The target is the flagellar protein FliL from Burkholderiales.

Target sequence: MATSKEETAPPVKSKRKILIIGSLALALAGVGGGGYFFMKGKSAPAHEEVNAEAPIFFPLEPFTVNLQPGGRNRFLHVAVTLKMADAASQAQMTQYLPEVRSRVLSTLSNREAESLATPEDKTRLSGEIMQSLGQPFGPNTPQQKIASVMFTTFMLQ

Starting minibinder: SEEEKKAFQREFYAKFFEYAENAEQGKPVKKQAKALLKALKKFPEYMGPNYKNFKSNFEEALQ

Here is the predicted structure of the unmutated complex.
Amino acid sequence: MATSKEETAPPVKSKRKILIIGSLALALAGVGGGGYFFMKGKSAPAHEEVNAEAPIFFPLEPFTVNLQPGGRNRFLHVAVTLKMADAASQAQMTQYLPEVRSRVLSTLSNREAESLATPEDKTRLSGEIMQSLGQPFGPNTPQQKIASVMFTTFMLQ
Amino acid sequence: SEEEKKAFQREFYAKFFEYAENAEQGKPVKKQAKALLKALKKFPEYMGPNYKNFKSNFEEALQ
């Protein structure tokens, strides 16, 4: 009978953390019992419709900025990536890259470390970056449109 | 060709999105960064002026 297999098959030296993580990943990937395997088709991921504008990502070179004195941390080191809404907005970011960096730097600088501690704080910061970069770069330039801001590195040092 | 450039960009951006989501969540990304950096260097002209920005992002993740 296969009952002895269940009692003895897994050695106890394995980490239970791996099994818990694996179960969570299967639950997230297996919506409706379908496997991640079926969703990896080249034609269309199940969560995503590709009939909209294709995503365009615009990473910025990393920033290191001073924080306000008096906190536990002295510096913020961050890598910001912009998700562009369209190719015209990407072209604007490319053409005005020095202004883009200046606006982001100003937004990131001189903050309290405590104001950057939570995911909600990072979401607020990303919104402020989007607002600053959403303003036209000049009087006769089109308004650029940013779909989102992502932090691919975010370290208080 | 232009068609090859566009096909490369679509795949590169899709994989970059997966990488960026993982990086933002604090998940390990070094293997993804290495793969993207290798692809970027193989066709450096396909990302145009953004080549340096992408390269810097992946190098940051590999430190």

Every structure and effect here is computed rather than measured, with each outcome coming from a comparison of predicted interfaces.

The first variant puts Ala20Met/Glu24Lys into helix 1 of the starting binder, our initial reference. Both old residues rest on target Met150, and Glu24 also hydrogen-bonds to the backbone of target Phe151. My guess from the prediction is that this greatly weakens binding. The model cannot place the variant reliably, so added bulk, reversed charge or both could be responsible.

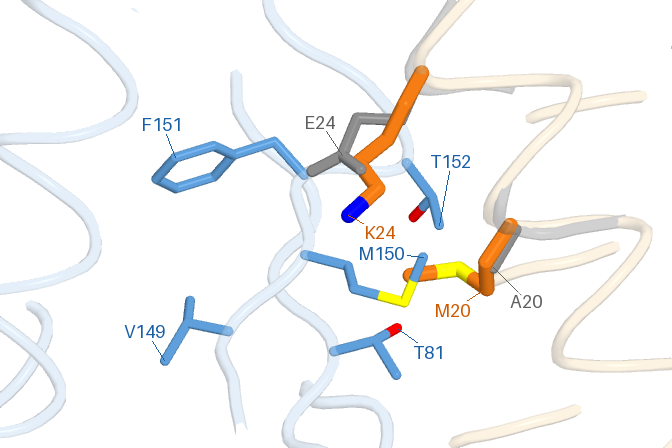
Ala20Met/Glu24Lys laid onto the reference pose near target Met150 and Phe151, with old side chains gray, new ones orange and target residues blue. Only one of the repeated predictions is pictured each time, with dashes for its possible hydrogen bonds; the description keeps to bonds found in a majority of the models.

Next is Phe17Ala/Phe43His. Binder Phe17 lies against target Phe57 and Met150, while Phe43 sits in a loop with no consistent target contact. This one is a keeper, predicted to bind better, and becomes the reference. Ala17 retains only the Phe57 contact, and His43 makes no lasting one. The binder shifts, and its Ser56 gains a hydrogen bond to target Glu61. Removing a ring may let it settle better, though neither swap is isolated.

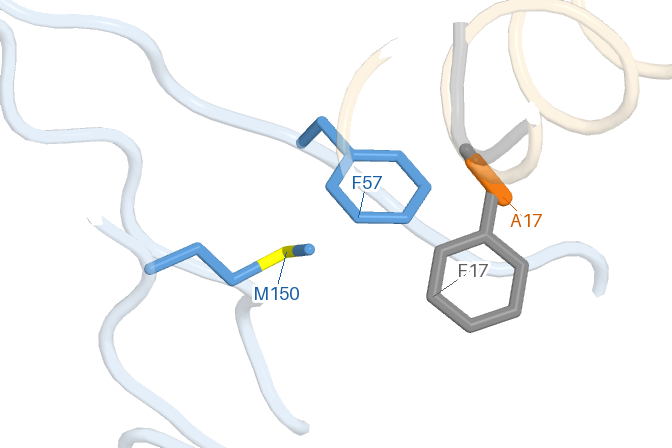
Phe17Ala beside target Phe57 and Met150.

Lys52Tyr/Ser56Asn changes helix 3, where Lys52 grazes target Glu61 and Ser56 hydrogen-bonds to it. The variant is predicted to bind less tightly than the reference. Asn56 preserves the hydrogen bond, but Tyr52 has no stable contact. Losing a positive charge near that glutamate is a plausible cost.

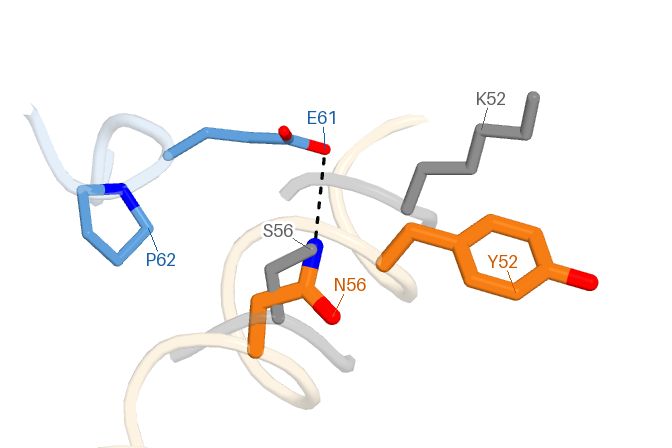
Lys52Tyr/Ser56Asn near target Glu61 and Pro62.

In Arg10Lys/Ala20Ser, the outgoing arginine leans on target Ala54 and the alanine on target Met150. Against the reference, this is by far the weaker predicted binder. Lys10 only brushes target Asn51, while Ser20 stays on Met150. The binder moves, losing contacts with target Pro55, Thr94 and Glu61. Lysine may not replace arginine's broad, flat tip, and serine is a poorer helix former than alanine.

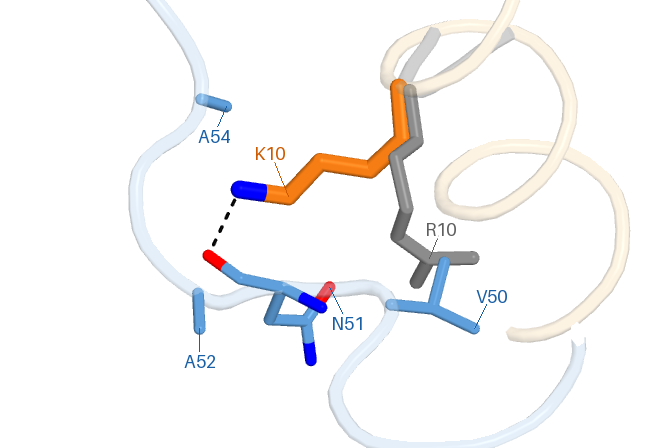
Arg10Lys near target Asn51 and Ala54, with the old binder laid onto the new pose.

Ala17Ile/Glu60Arg replaces the alanine on target Phe57 and a helix 3 glutamate that packs and hydrogen-bonds with target His77. Going by the model, I expect much weaker binding. No trustworthy pose emerges. Arginine cannot accept a hydrogen bond as glutamate does, and branched isoleucine might crowd Phe57.

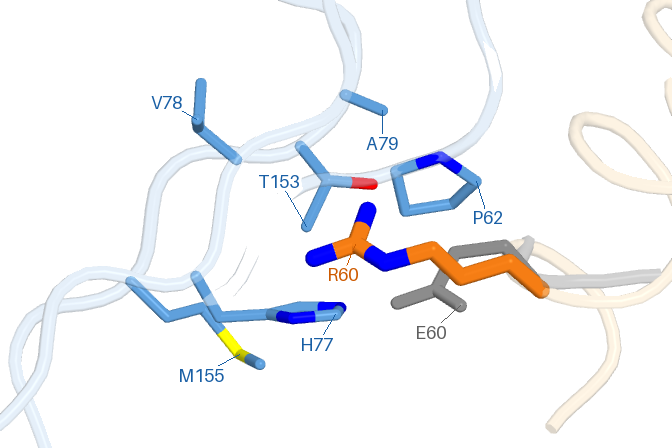
Glu60Arg laid onto the reference pose near target Pro62 and His77.

Phe54Met/Glu60Lys alters the same His77 partner, plus a binder ring that sits on target Phe57 and Pro59. Drop this one, as it is predicted to bind far worse. Again the placement is uncertain. Both variants with a positive residue at binder position 60 fare badly, suggesting that His77 prefers an acid, although losing the ring may also matter.

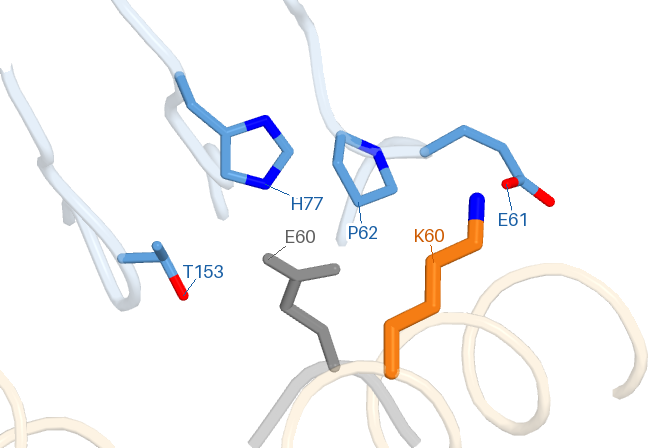
Glu60Lys laid onto the reference pose near target Glu61, Pro62 and His77.

Ala20Ser/Asn50Ile changes the residues touching target Met150 and Phe58, respectively. The modelled binding is less tight than the reference's. Both contacts survive, but the polar network rearranges. Binder Lys52 gains a salt bridge to target Glu61 as Ser56 loses its bond there, and binder Asn57 switches from target Thr152 to the Leu60 backbone. Serine at position 20 now appears in two losses, perhaps because a hydroxyl suits the greasy methionine poorly.

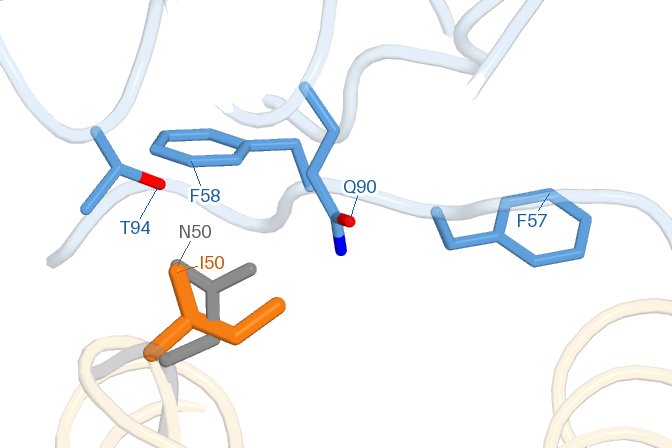
Asn50Ile near target Phe58, Gln90 and Thr94, with the old binder laid onto the new pose.

For Ala17Glu/Ala61Val, the first alanine touches target Phe57 and the second, in helix 3, has no regular partner. This is the stronger predicted binder, so it takes over as the reference. Glu17 keeps the Phe57 contact and forms a salt bridge with target Lys83, while Val61 skims target Thr152 and Thr153. Packing also extends to target Pro59, Leu60 and Phe151, though binder Ser56 loses its hydrogen bond. Glutamate plausibly fits because its stem covers the ring while its tip reaches the lysine.

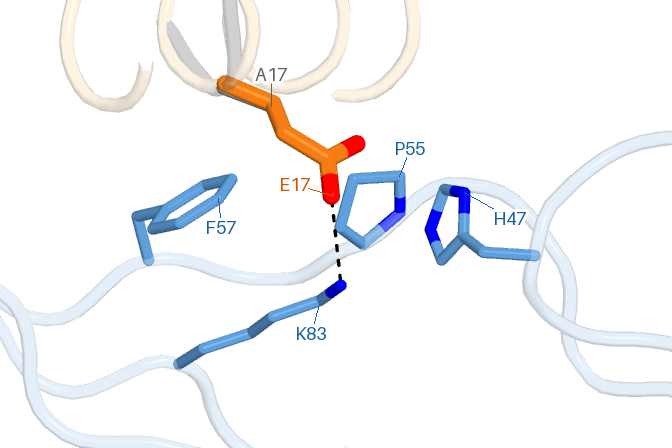
Ala17Glu near target Phe57 and Lys83, with the old binder laid onto the new pose.

Arg10Asn/Glu17Phe replaces the arginine on target Ala54 and the glutamate spanning target Phe57 and Lys83. My reading of the prediction is that binding weakens. Asn10 hardly reaches Ala54, and Phe17 regains target Met150 but gives up the salt bridge. The extra hydrophobic contact apparently does not cover those losses.

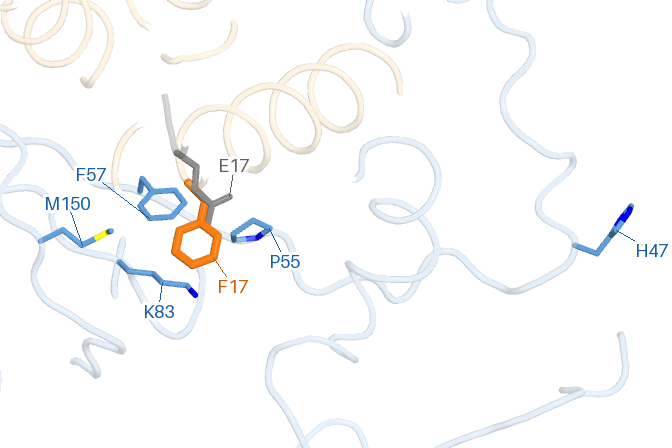
Glu17Phe among target Phe57, Lys83 and Met150.

With Lys15Ile/Glu60Ala, the old lysine touches target Leu28, outside the main site, and the glutamate contacts target Pro62 and His77. Another to drop, since it is expected to bind worse. The pose changes, Ile15 meets target Leu24 and Leu28, and Ala60 has no steady partner. Losing the His77 hydrogen bond is the likelier cause, which would mean that position 60 needs more than the absence of positive charge.

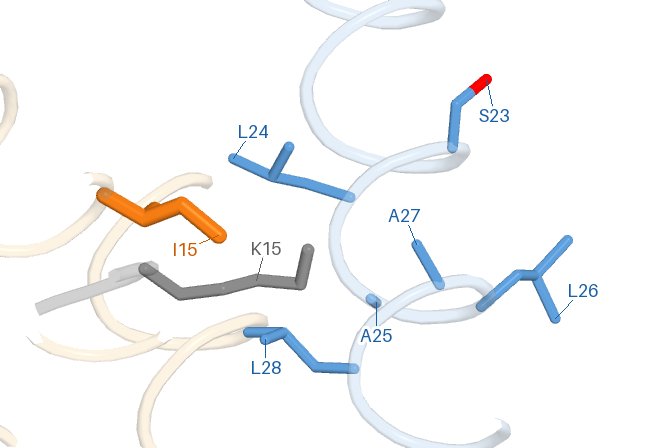
Lys15Ile beside target Leu24 and Leu28.

In Glu11Gln/Glu24Asn, binder Glu11 grazes target Leu28, while Glu24 packs on target Met150 and Phe151 and bonds to the latter's backbone. The variant is predicted to bind about as tightly as the reference, which stays. Gln11 has no persistent contact. Asn24 keeps Met150 and the Phe151 bond, adding backbone-mediated bonds with target Phe151 and Lys122. Hydrogen bonding therefore seems more important than negative charge here.

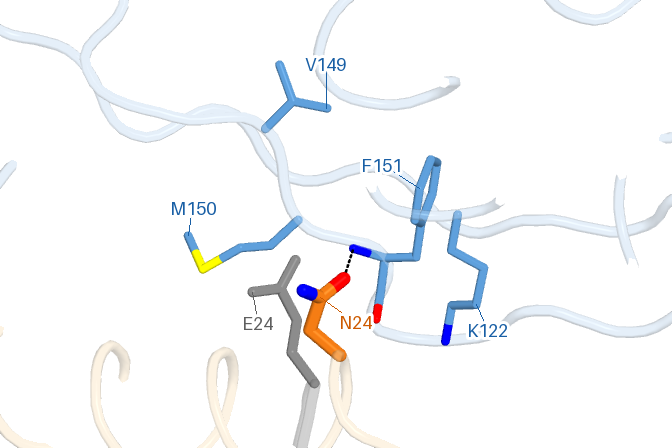
Glu24Asn near target Lys122, Met150 and Phe151.

Glu17Met/Phe54Leu changes two residues on target Phe57, the first also paired with target Lys83 and the second covering target Pro59. Of variant and reference, the variant is much the weaker in the model. Met17 touches Phe57 and target Met150 but has no salt bridge, and Leu54 holds only Pro59. The shifted binder also loses contacts with target Ile56, Phe58 and Phe151. Giving up both the charge pair and the ring probably unsettles the fit.

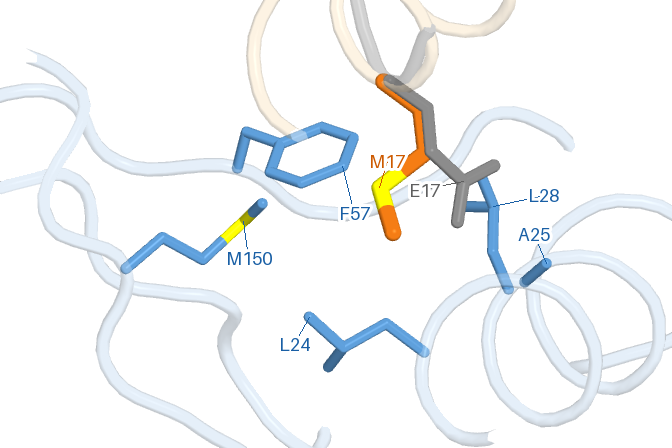
Glu17Met near target Phe57 and Met150, with the old binder laid onto the new pose.

Ala20Met/Asn53Val swaps the alanine on target Met150 and an asparagine that lies along target Pro59, Leu60 and Glu61, bonding to the Pro59 backbone. From the prediction, I would guess binding is essentially unchanged, so the reference stands. Met20 additionally reaches target Thr152, and Val53 keeps the packing without the hydrogen bond. The effects could cancel, but methionine can evidently be accommodated, which casts suspicion on Glu24Lys in the first variant.

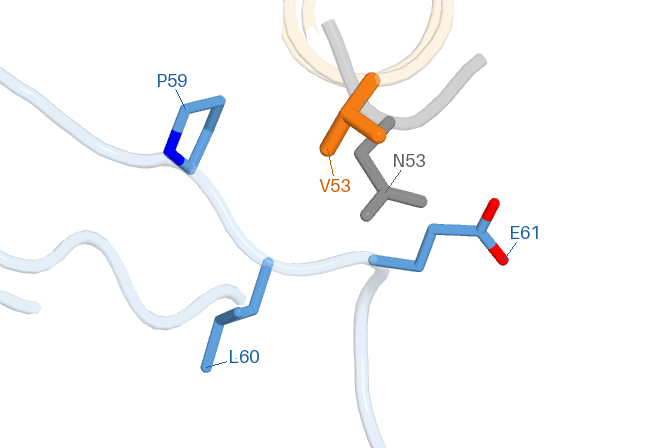
Asn53Val beside target Pro59, Leu60 and Glu61.

Tyr13Arg/Phe16Tyr changes two helix 1 aromatics. Tyr13 covers target Pro55, Ile56 and Phe57, and Phe16 contacts target Phe57 and Thr81. This is a drop, with worse predicted binding. Tyr16 keeps its partners and adds a hydrogen bond to Thr81, but Arg13 merely skims the surface and the binder shifts. That nonpolar stretch probably favors a flat ring over a flexible, charged chain.

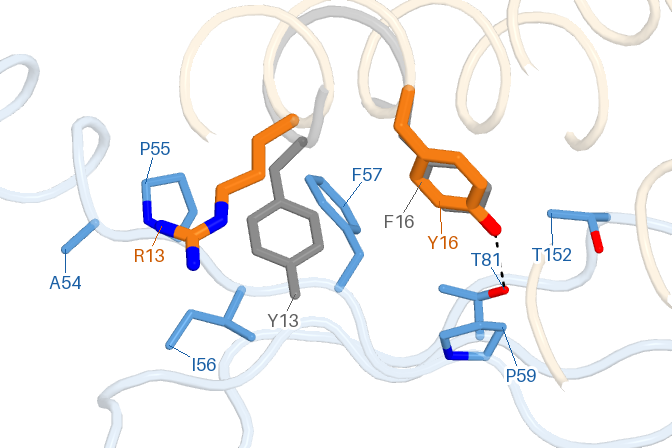
Tyr13Arg/Phe16Tyr near target Pro55, Ile56, Phe57 and Thr81.

In Asn50Leu/Ser56Ala, the asparagine rests on target Phe58 and Pro59, while the serine only just reaches target Pro62. The variant is predicted to bind more tightly and becomes the reference. Leu50 packs against target Phe58 and Gln90, and Ala56 lightly touches target Glu61 and Pro62. The pose adjusts, shedding a few contacts, including that of binder Phe54 with target Phe57. Leucine may suit Phe58 while being friendlier to a helix than the isoleucine tried earlier, and alanine also favors helices, so either swap could contribute.

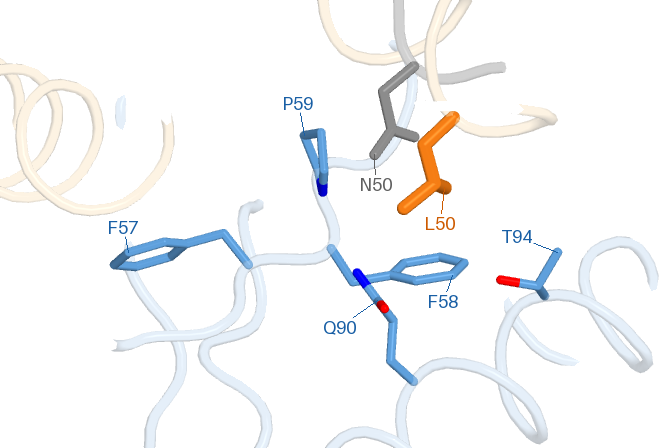
Asn50Leu near target Phe58, Pro59 and Gln90.

In Lys15Leu/Glu17Arg, the lysine currently has no steady target contact, while the glutamate lies on target Pro55 and Phe57 and pairs with target Lys83. Compared with the reference, this is the weaker predicted binder. Leu15 finds target Leu28, Arg17 keeps only Phe57, and the shifted binder loses the contact between its Leu50 and target Gln90. Turning attraction to Lys83 into repulsion is the likely explanation.

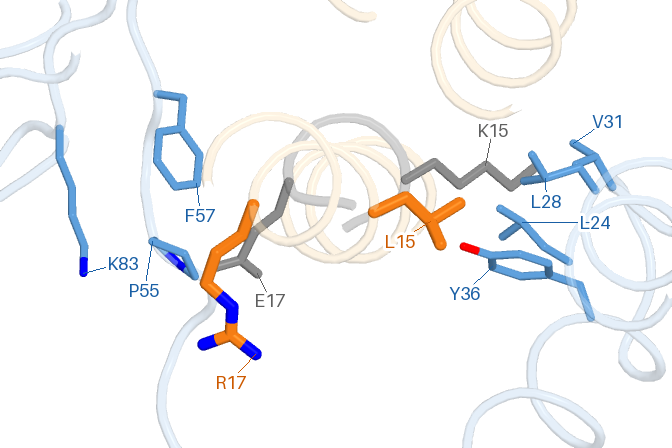
Lys15Leu/Glu17Arg near target Leu28, Phe57 and Lys83.

The best design overall carries Phe17Glu/Phe43His/Asn50Leu/Ser56Ala/Ala61Val. It has a confidently modelled interface and is predicted to bind far better than the start.

Final sequence: SEEEKKAFQREFYAKFEEYAENAEQGKPVKKQAKALLKALKKHPEYMGPLYKNFKANFEEVLQ

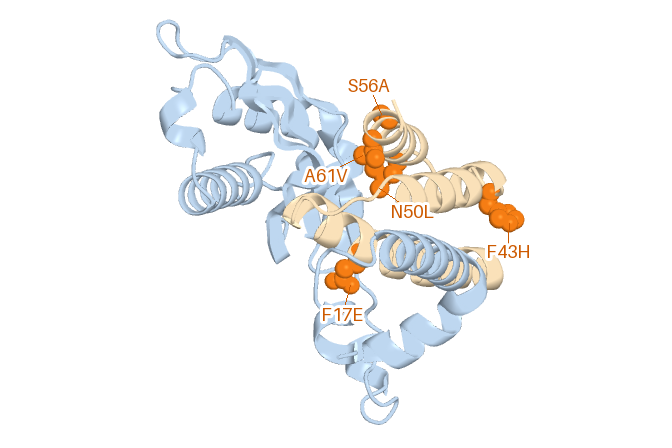
The final complex, with the target pale blue, the binder pale orange and side chains that differ from the start as orange spheres.

Bearing in mind that every swap came paired, the predictions favor a nonpolar center with polar partners around it. Binder Tyr13, Phe16 and Phe54 supply rings over target Pro55 through Pro59, with binder Leu50 on target Phe58 and Arg10 on target Ala54. Glutamates are favored at binder positions 17 and 60, facing target Lys83 and His77, and lysine at position 52, facing target Glu61. Beside target Met150, binder position 20 suits alanine and can tolerate methionine, while position 24 takes glutamate or asparagine to bond with the target Phe151 backbone.

The predictions argue against positive charge at binder positions 17, 24 and 60, serine at 20, and giving up the rings at 13 and 54. Nor do they show any net gain from variants that add hydrophobic contact with the outlying target Leu28.